Interviewer: A lone tyrosine sits among the methionines and strand residues of this site, on a lipocalin-like protein from Flavobacterium. We have a nanobody against it, with both chains numbered sequentially.

The target: MKKTILVITATTALFFASCADKTNKTEGEATSVESTQAEPEKAAEPEEATIVGTWKLSDIDLGMEAPKGKEQALEDMKKKMIAETVYTFNADGTMTFKNPMVPETPATYTQEDSKIIITDNKTKKAETISVEELTAEKLVLSSEQGGRKAVMTFSK

The starting nanobody: QVQLVESGGGLVQAGGSLRLSCTASGYISGIFIAAWYRQAPGKERELVAAILFDGKIIYADSVKGRFTISRDNTKNTVSLQMDSLKPEDTAVYYCNAIGAPDGQILPRSFWGQGTQVTVSS

This is the structural model for those sequences.
Amino acid sequence: MKKTILVITATTALFFASCADKTNKTEGEATSVESTQAEPEKAAEPEEATIVGTWKLSDIDLGMEAPKGKEQALEDMKKKMIAETVYTFNADGTMTFKNPMVPETPATYTQEDSKIIITDNKTKKAETISVEELTAEKLVLSSEQGGRKAVMTFSK
Amino acid sequence: QVQLVESGGGLVQAGGSLRLSCTASGYISGIFIAAWYRQAPGKERELVAAILFDGKIIYADSVKGRFTISRDNTKNTVSLQMDSLKPEDTAVYYCNAIGAPDGQILPRSFWGQGTQVTVSS
């Protein structure tokens, strides 16, 4: 099986609607059937899941345990990251990213199986990042170094 | 490549003070968390203190009131002032940073090699 990110699903034209809950954050292609028919058309060829697009952070796990009683401070930091982190992947292999600590930064990327390889345009250094999940509405990226794993969850 | 270099460890009598320092070599523009951990012989590594990117600070209960973490942006350093030291503070102390070096899209964790702190009774 190719790793394809395939999705099997379907997509676009859209649909629809109602259901934000259809955007459950799991993979998904198959889930489409559950909900909706009552509604709106489509047709349509379902949209293939692709990394291309603008992704806003919806959750982050930095792999750090807060001491008892300080969980709110870690949560407040996560809220600021969620509010201000945006990554954009373009179809031509370019991308940009920003977060509260880093201004919008241009780079290039390629995909290989369940990984993306991102190269800084200025330094030419490449980094490999794992794609844990990719659907039409959800992207989960992870990286591990030194015994700590960061996981970032994005939505469109 | 980013590396963290710790200094300031050593031997001190109970009740004394030490100041640990951690300096990043290389370019890090997106530090989300800087932290100190420690590991005593036969024990798991534990968080001692962390400073988050928004300036909030977290301390383990066992060091609260005695240790102070701080960051000096002009020298790219994170420090741990350790006062009123006790024999149970004896451990290897590790600097940790989570951040995104220039051109990185995901935060990475960086660790120093550790510096020994020994508190004699």

Designer: That is target Y87, which hydrogen bonds to the backbone of the binder's CDR3. Nothing here is measured: the structures and all effects on binding are a model's predictions. Each trial is compared with the template, the best design so far.

Interviewer: The first trial combines A100Y, Q104G and L106M in CDR3. A100 has no steady contact, Q104 hydrogen bonds to target E127, and L106 lies against target I129, L141, S142, S143 and M152.

Designer: The set is predicted to boost binding and becomes the template. Y100 reaches target M81, N99 and M101, G104 gives up the hydrogen bond, and M106 trades L141 for A150. This trial alone cannot divide the credit.

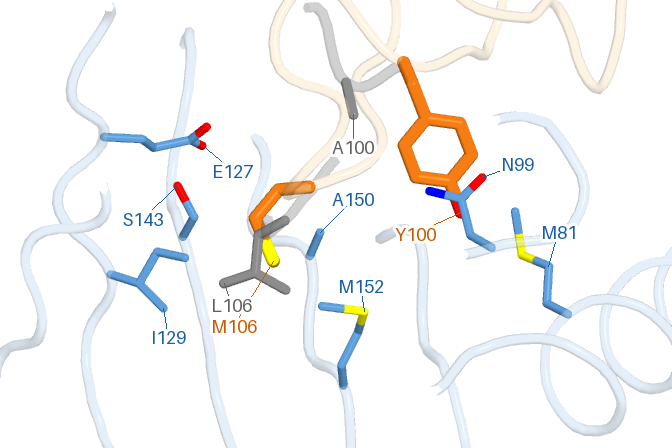
L106M and A100Y near target M81, N99, I129 and M152, with old side chains gray, new ones orange and target residues blue. Here and below, any dashes link polar atoms that lie close in one sampled model; only those that persist from model to model count as bonds in the text.

Interviewer: What about I105Q? Binder I105 makes the backbone bond to Y87 and nestles among target Y87, F97, I118 and I129.

Designer: It is predicted to weaken binding. Q105 adds a backbone bond to target E127, but its side chain no longer rests on Y87 or I129. A long polar group probably suits this greasy spot poorly.

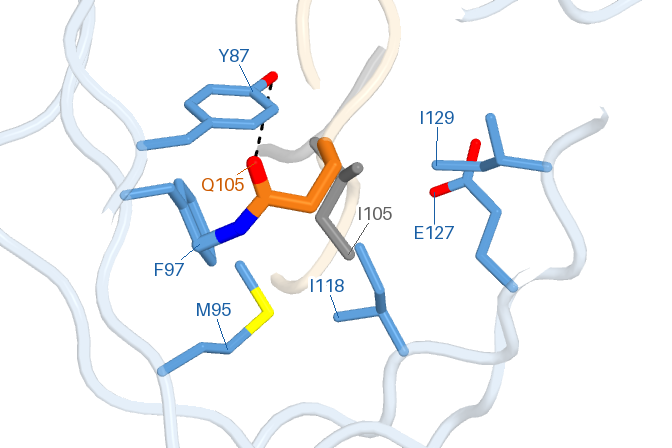
I105Q beside target Y87, F97, I118 and E127.

Interviewer: Next come S29W, I105N and M106I together. S29 in CDR1 grazes target V102, I105 sits by Y87 and F97, and M106 covers the strands around I129 and M152.

Designer: The calculation strongly disfavors the combination. It yields no reliable bound arrangement, so there are no contacts to interpret and no single mutation to blame.

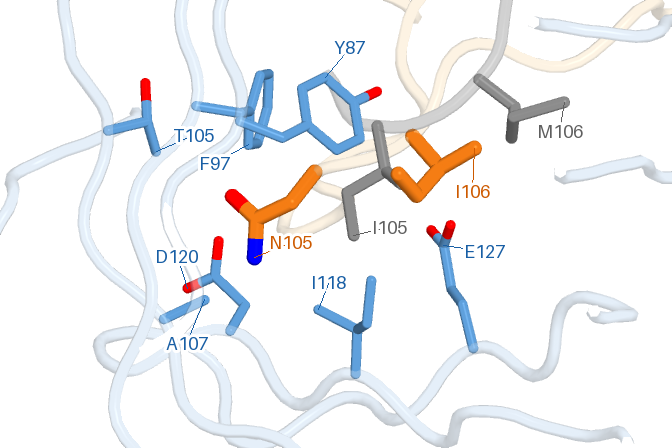
M106I and I105N with target Y87, F97, I118 and E127.

Interviewer: And Y100A, removing the ring that meets target M81, N99 and M101?

Designer: That is expected to hurt. Alanine makes no lasting contact there. This isolates one mutation from the first trial and suggests that tyrosine contributes something alanine cannot.

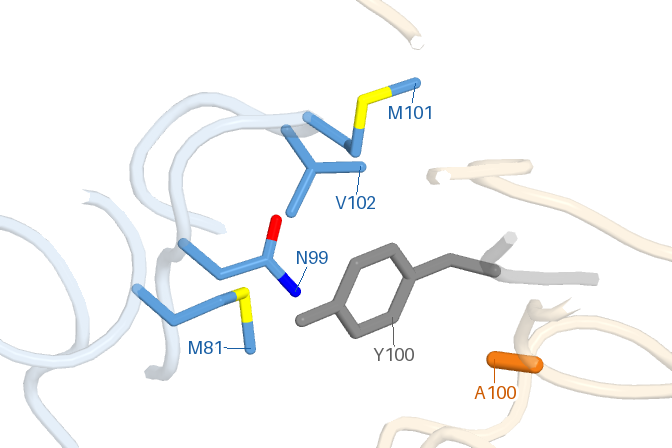
Y100A near target M81, N99 and M101.

Interviewer: How does I105W fare, in place of the isoleucine among target Y87, F97, I118 and I129?

Designer: It is predicted to be deleterious. W105 keeps the backbone bond and touches F97 and I118, but loses the side-chain contacts with Y87 and I129. The ring is probably too bulky to settle in.

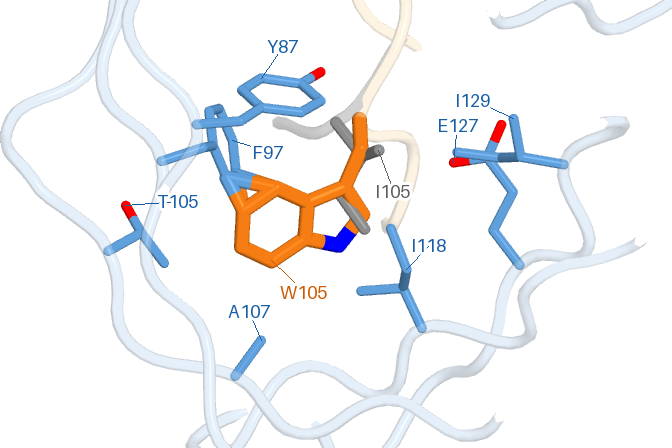
I105W among target Y87, F97, I118 and I129.

Interviewer: Then I105A, at that same isoleucine?

Designer: This is predicted to strengthen binding and is carried forward. A105 still touches Y87 and F97, and its backbone bonds to both Y87 and E127. Elsewhere, binder N96 and W111 gain hydrogen bonds to target R148 and the G146 backbone. A compact nonpolar residue may let the loop seat better.

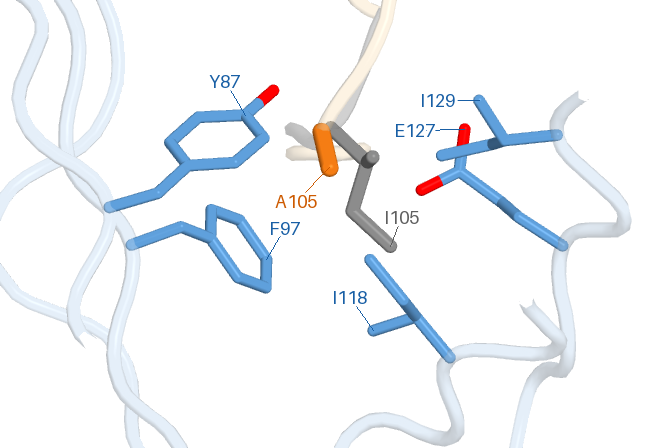
I105A with target Y87, F97 and E127.

Interviewer: What of M106W? In this template, M106 lies across target I129, L141, S142, S143, A150 and M152, with a backbone bond to E127.

Designer: It is predicted to diminish binding. Tryptophan covers the same residues but loses that bond, while binder A105 loses its side-chain contact with Y87 and P107 leaves target L62. The rigid ring seems to disturb its neighbors.

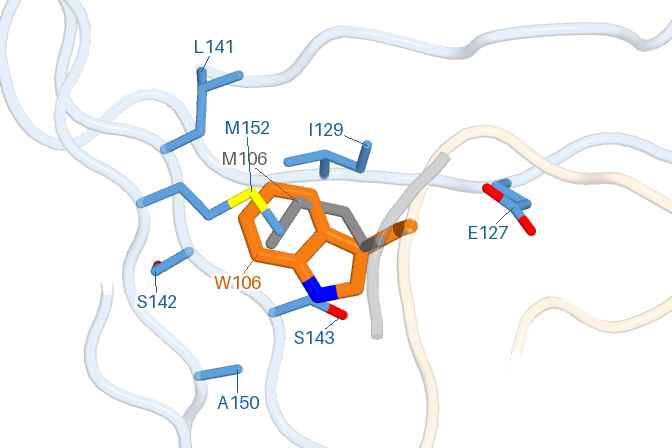
M106W against target E127, I129, L141 and M152.

Interviewer: Now Y100N, D102I and R108I. Y100 touches target M81, N99 and M101, while D102 and R108 form salt bridges with target K125 and E127, respectively.

Designer: Together they are predicted to be neutral, so the template stays. Both bridges go, but N100 hydrogen bonds to E127, I102 lies along target K125 to E127, and I108 meets S143 and Q145. Gains and losses may cancel.

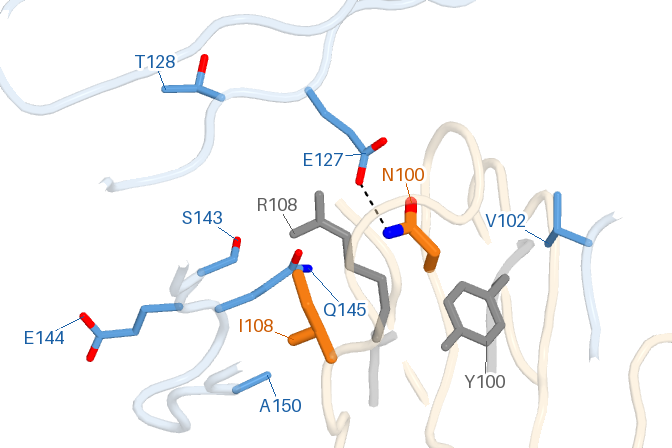
R108I and Y100N near target E127, S143 and Q145.

Interviewer: In CDR2, K56G replaces a lysine that forms a salt bridge with target D76.

Designer: The calculation favors it, and G56 joins the template. Glycine has no steady target contact, so the contacts don't explain the gain. Perhaps the loop benefits from its backbone freedom.

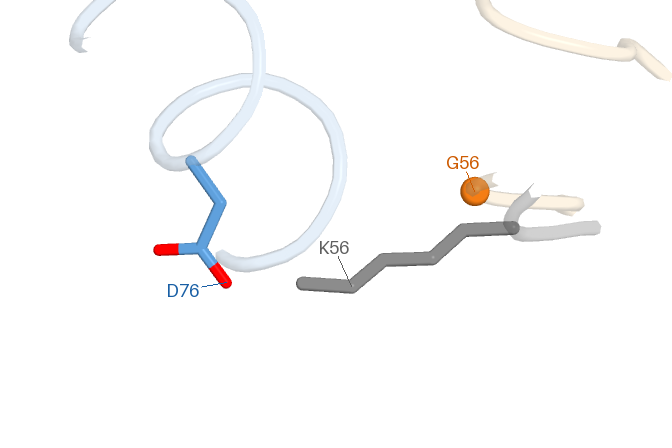
K56G beside target D76.

Interviewer: In CDR1, F32 leans on target M81 and M101. What does F32T do?

Designer: It is predicted to weaken binding sharply. Threonine only brushes M101, the nanobody shifts on the target, and binder M106 loses A150. A short, partly polar side chain probably leaves these methionines poorly covered.

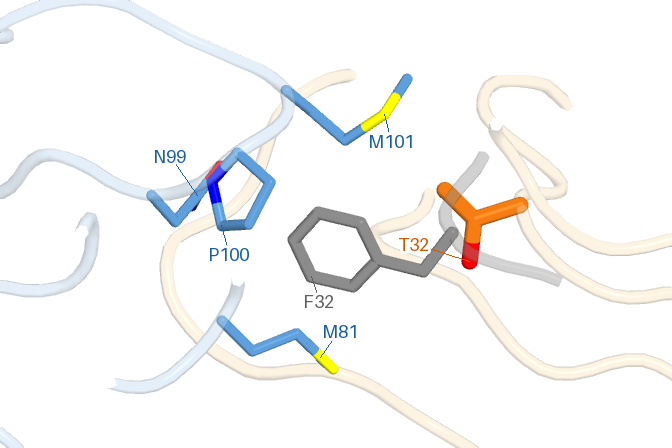
F32T near target M81 and M101.

Interviewer: And F32G, taking away that phenylalanine's side chain altogether?

Designer: That is expected to hurt badly. G32 only skims target M77 and M101, and binder Y37 and I98 lose their contacts with target R148. An unfilled space here seems to unsettle other parts of the interface.

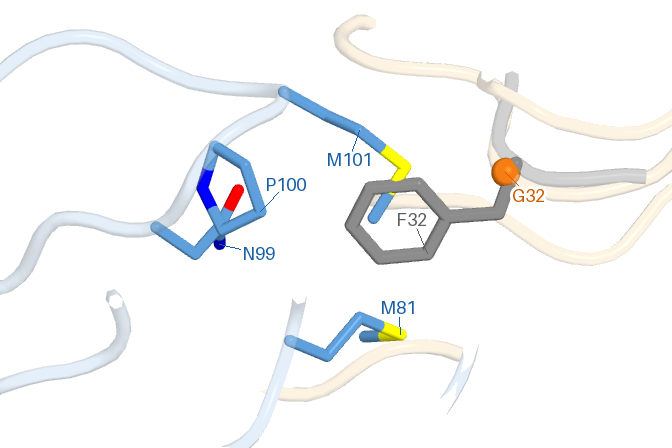
F32G near target M81 and M101.

Interviewer: What about D54E? Binder D54, in CDR2, rests against target M77 and K80.

Designer: It is predicted to be neutral and is not kept. E54 stays by K80 but leaves M77. Keeping a negative charge near the lysine may be enough.

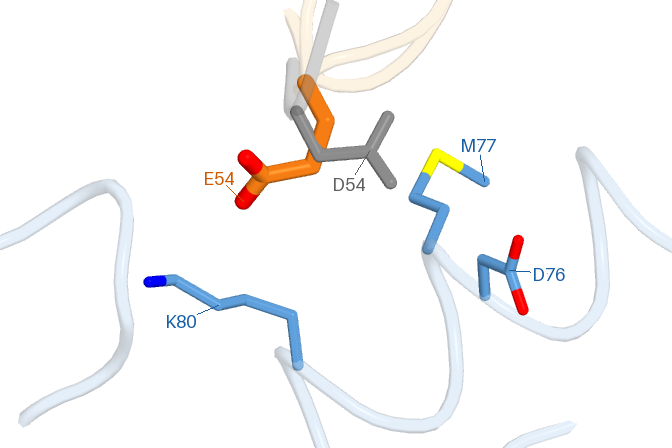
D54E with target M77 and K80.

Interviewer: Then F32I, again replacing the ring that touches target M81 and M101?

Designer: It is predicted to boost binding greatly and enters the template. I32 keeps both methionines and adds target L62 and M77, while binder P107 and R108 gain hydrogen bonds to S143 and the T128 backbone. A branched, wholly nonpolar side chain apparently fits this hollow better than a flat ring.

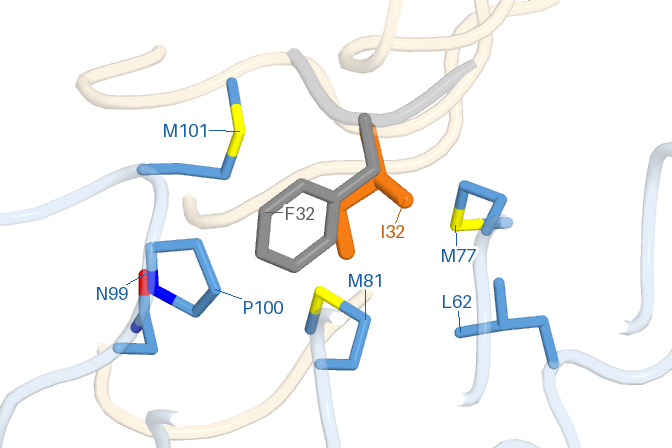
F32I among target L62, M77, M81 and M101.

Interviewer: Next are I33D, L52M and D54L. I33 touches target L62, M64 and M77, L52 touches A73 and M77, and D54 now forms a salt bridge with K80.

Designer: The trio is predicted to be highly deleterious. D33 pairs with target R148 but abandons L62 and M77, M52 adds L74, and L54 touches D76, losing the K80 bridge. Putting a charge in the hydrophobic patch is a plausible cause, though no mutation is isolated.

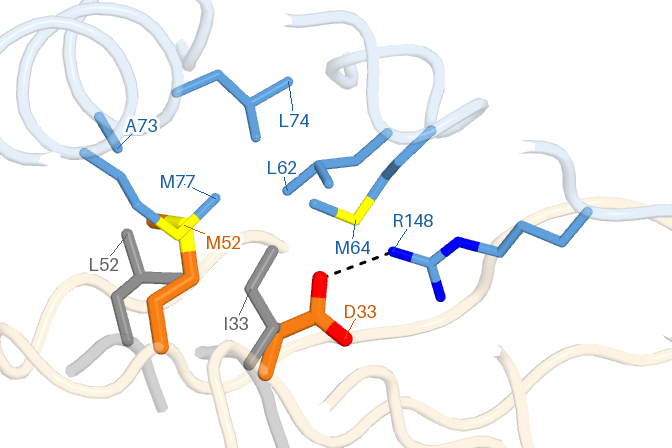
L52M and I33D near target L62, M64, M77 and R148.

Interviewer: How about Y100D, swapping the tyrosine on target M81, N99 and M101 for an acid?

Designer: Binding is predicted to be essentially unchanged, and Y100 stays. D100 hardly reaches N99, while binder D102 gains a salt bridge with target K125. That may compensate, but the contacts don't fully explain why aspartate is tolerated when alanine, in an earlier template, is not.

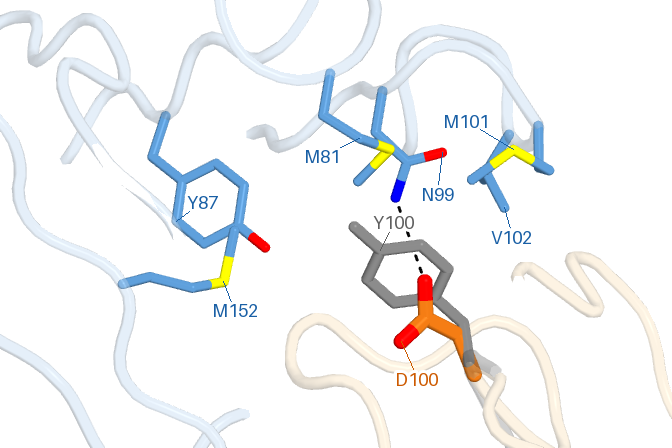
Y100D near target M81, N99 and M101.

Interviewer: And A105V? The alanine touches target Y87 and F97, with backbone bonds to Y87 and E127.

Designer: It is predicted to be neutral, so alanine remains. Valine preserves all of that and also reaches target I118. There seems to be room for a small branch, without any reward for it.

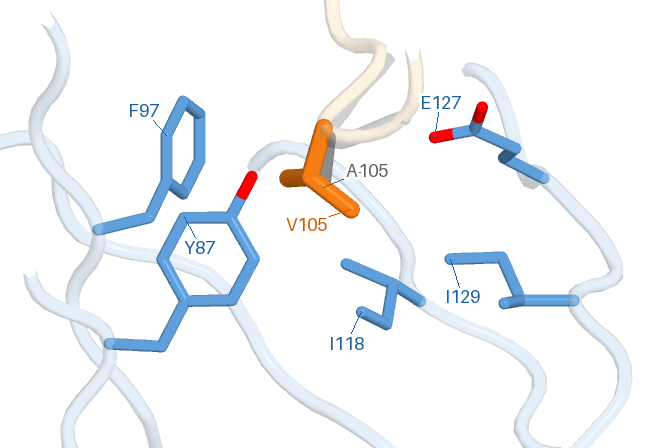
A105V beside target Y87, F97, I118 and E127.

Interviewer: In CDR2, I58 meets target P67, K70 and A73. What happens with I58V?

Designer: It is disfavored by the calculation. Valine falls short of A73, and binder L47, L52 and F53 lose target M64, M77 and M81, respectively. Isoleucine's extra carbon may help seat this whole side of the nanobody.

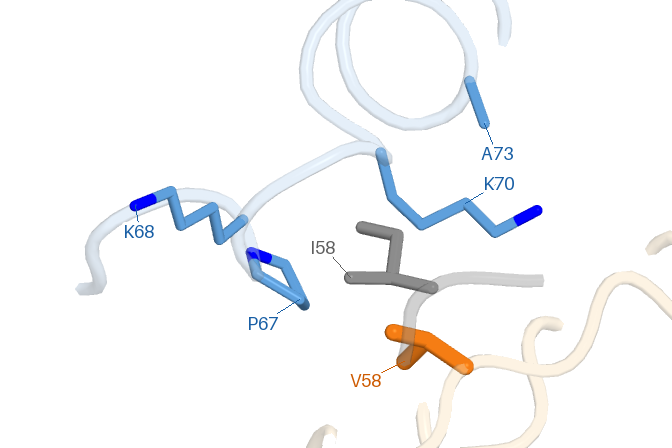
I58V with target P67, K70 and A73.

Interviewer: And I98Y, where the CDR3 isoleucine touches target L62 and R148?

Designer: It is predicted to diminish binding. Y98 keeps both, adds M64 and hydrogen bonds to the L62 backbone, yet binder L47, L52 and F53 lose those same methionine contacts. The larger ring may prop the surfaces apart.

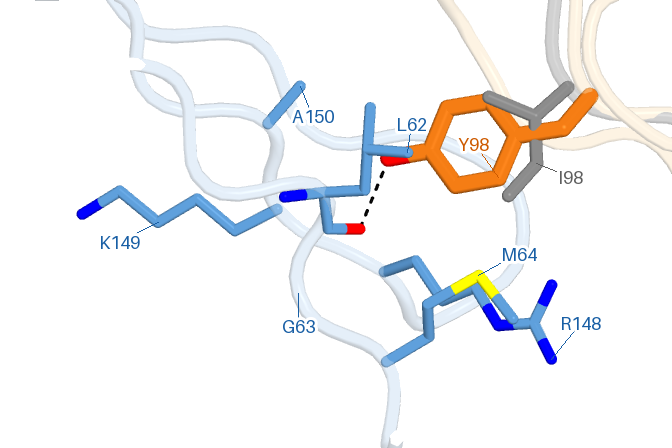
I98Y near target L62, M64 and R148.

Interviewer: Which design comes out best overall?

Designer: The one carrying F32I, K56G, A100Y, Q104G, I105A and L106M. It is predicted to bind far more strongly than the start, and its interface is modelled with confidence.

Its sequence: QVQLVESGGGLVQAGGSLRLSCTASGYISGIIIAAWYRQAPGKERELVAAILFDGGIIYADSVKGRFTISRDNTKNTVSLQMDSLKPEDTAVYYCNAIGYPDGGAMPRSFWGQGTQVTVSS

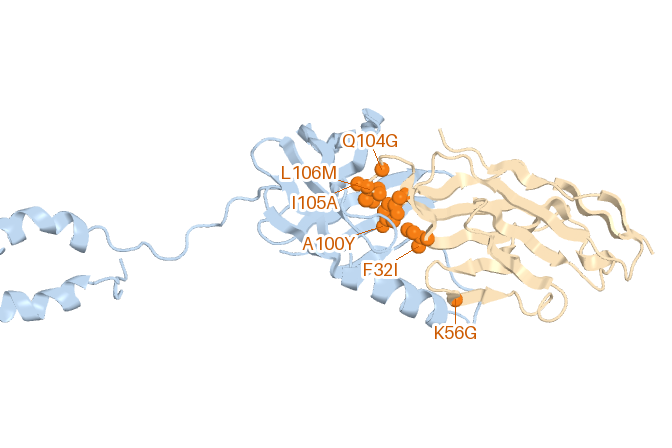
The final complex, with the target pale blue, the binder pale orange and side chains that differ from the start as orange spheres.

Interviewer: So what does this target want from a binder?

Designer: The predictions favor well-fitted nonpolar side chains over its methionine-rich patch. Isoleucine at binder position 32 matters most clearly, meeting target L62, M77, M81 and M101, with I33, L52 and F53 nearby. Isoleucine also beats valine at 58 and tyrosine at 98.

Along the strands, they favor alanine or valine at 105, with backbone bonds to target Y87 and E127, and a flexible methionine at 106. Position 100 accepts tyrosine or aspartate, and glycine beats lysine at 56. Around the edge, binder D54, D61 and R108 pair with target K80, K70 and E127, though a salt bridge is no guarantee of a gain.

They disfavor glycine or threonine at 32, alanine at 100, glutamine at 105, and bulky rings at 98, 105 or 106, where extra size tends to cost contacts elsewhere.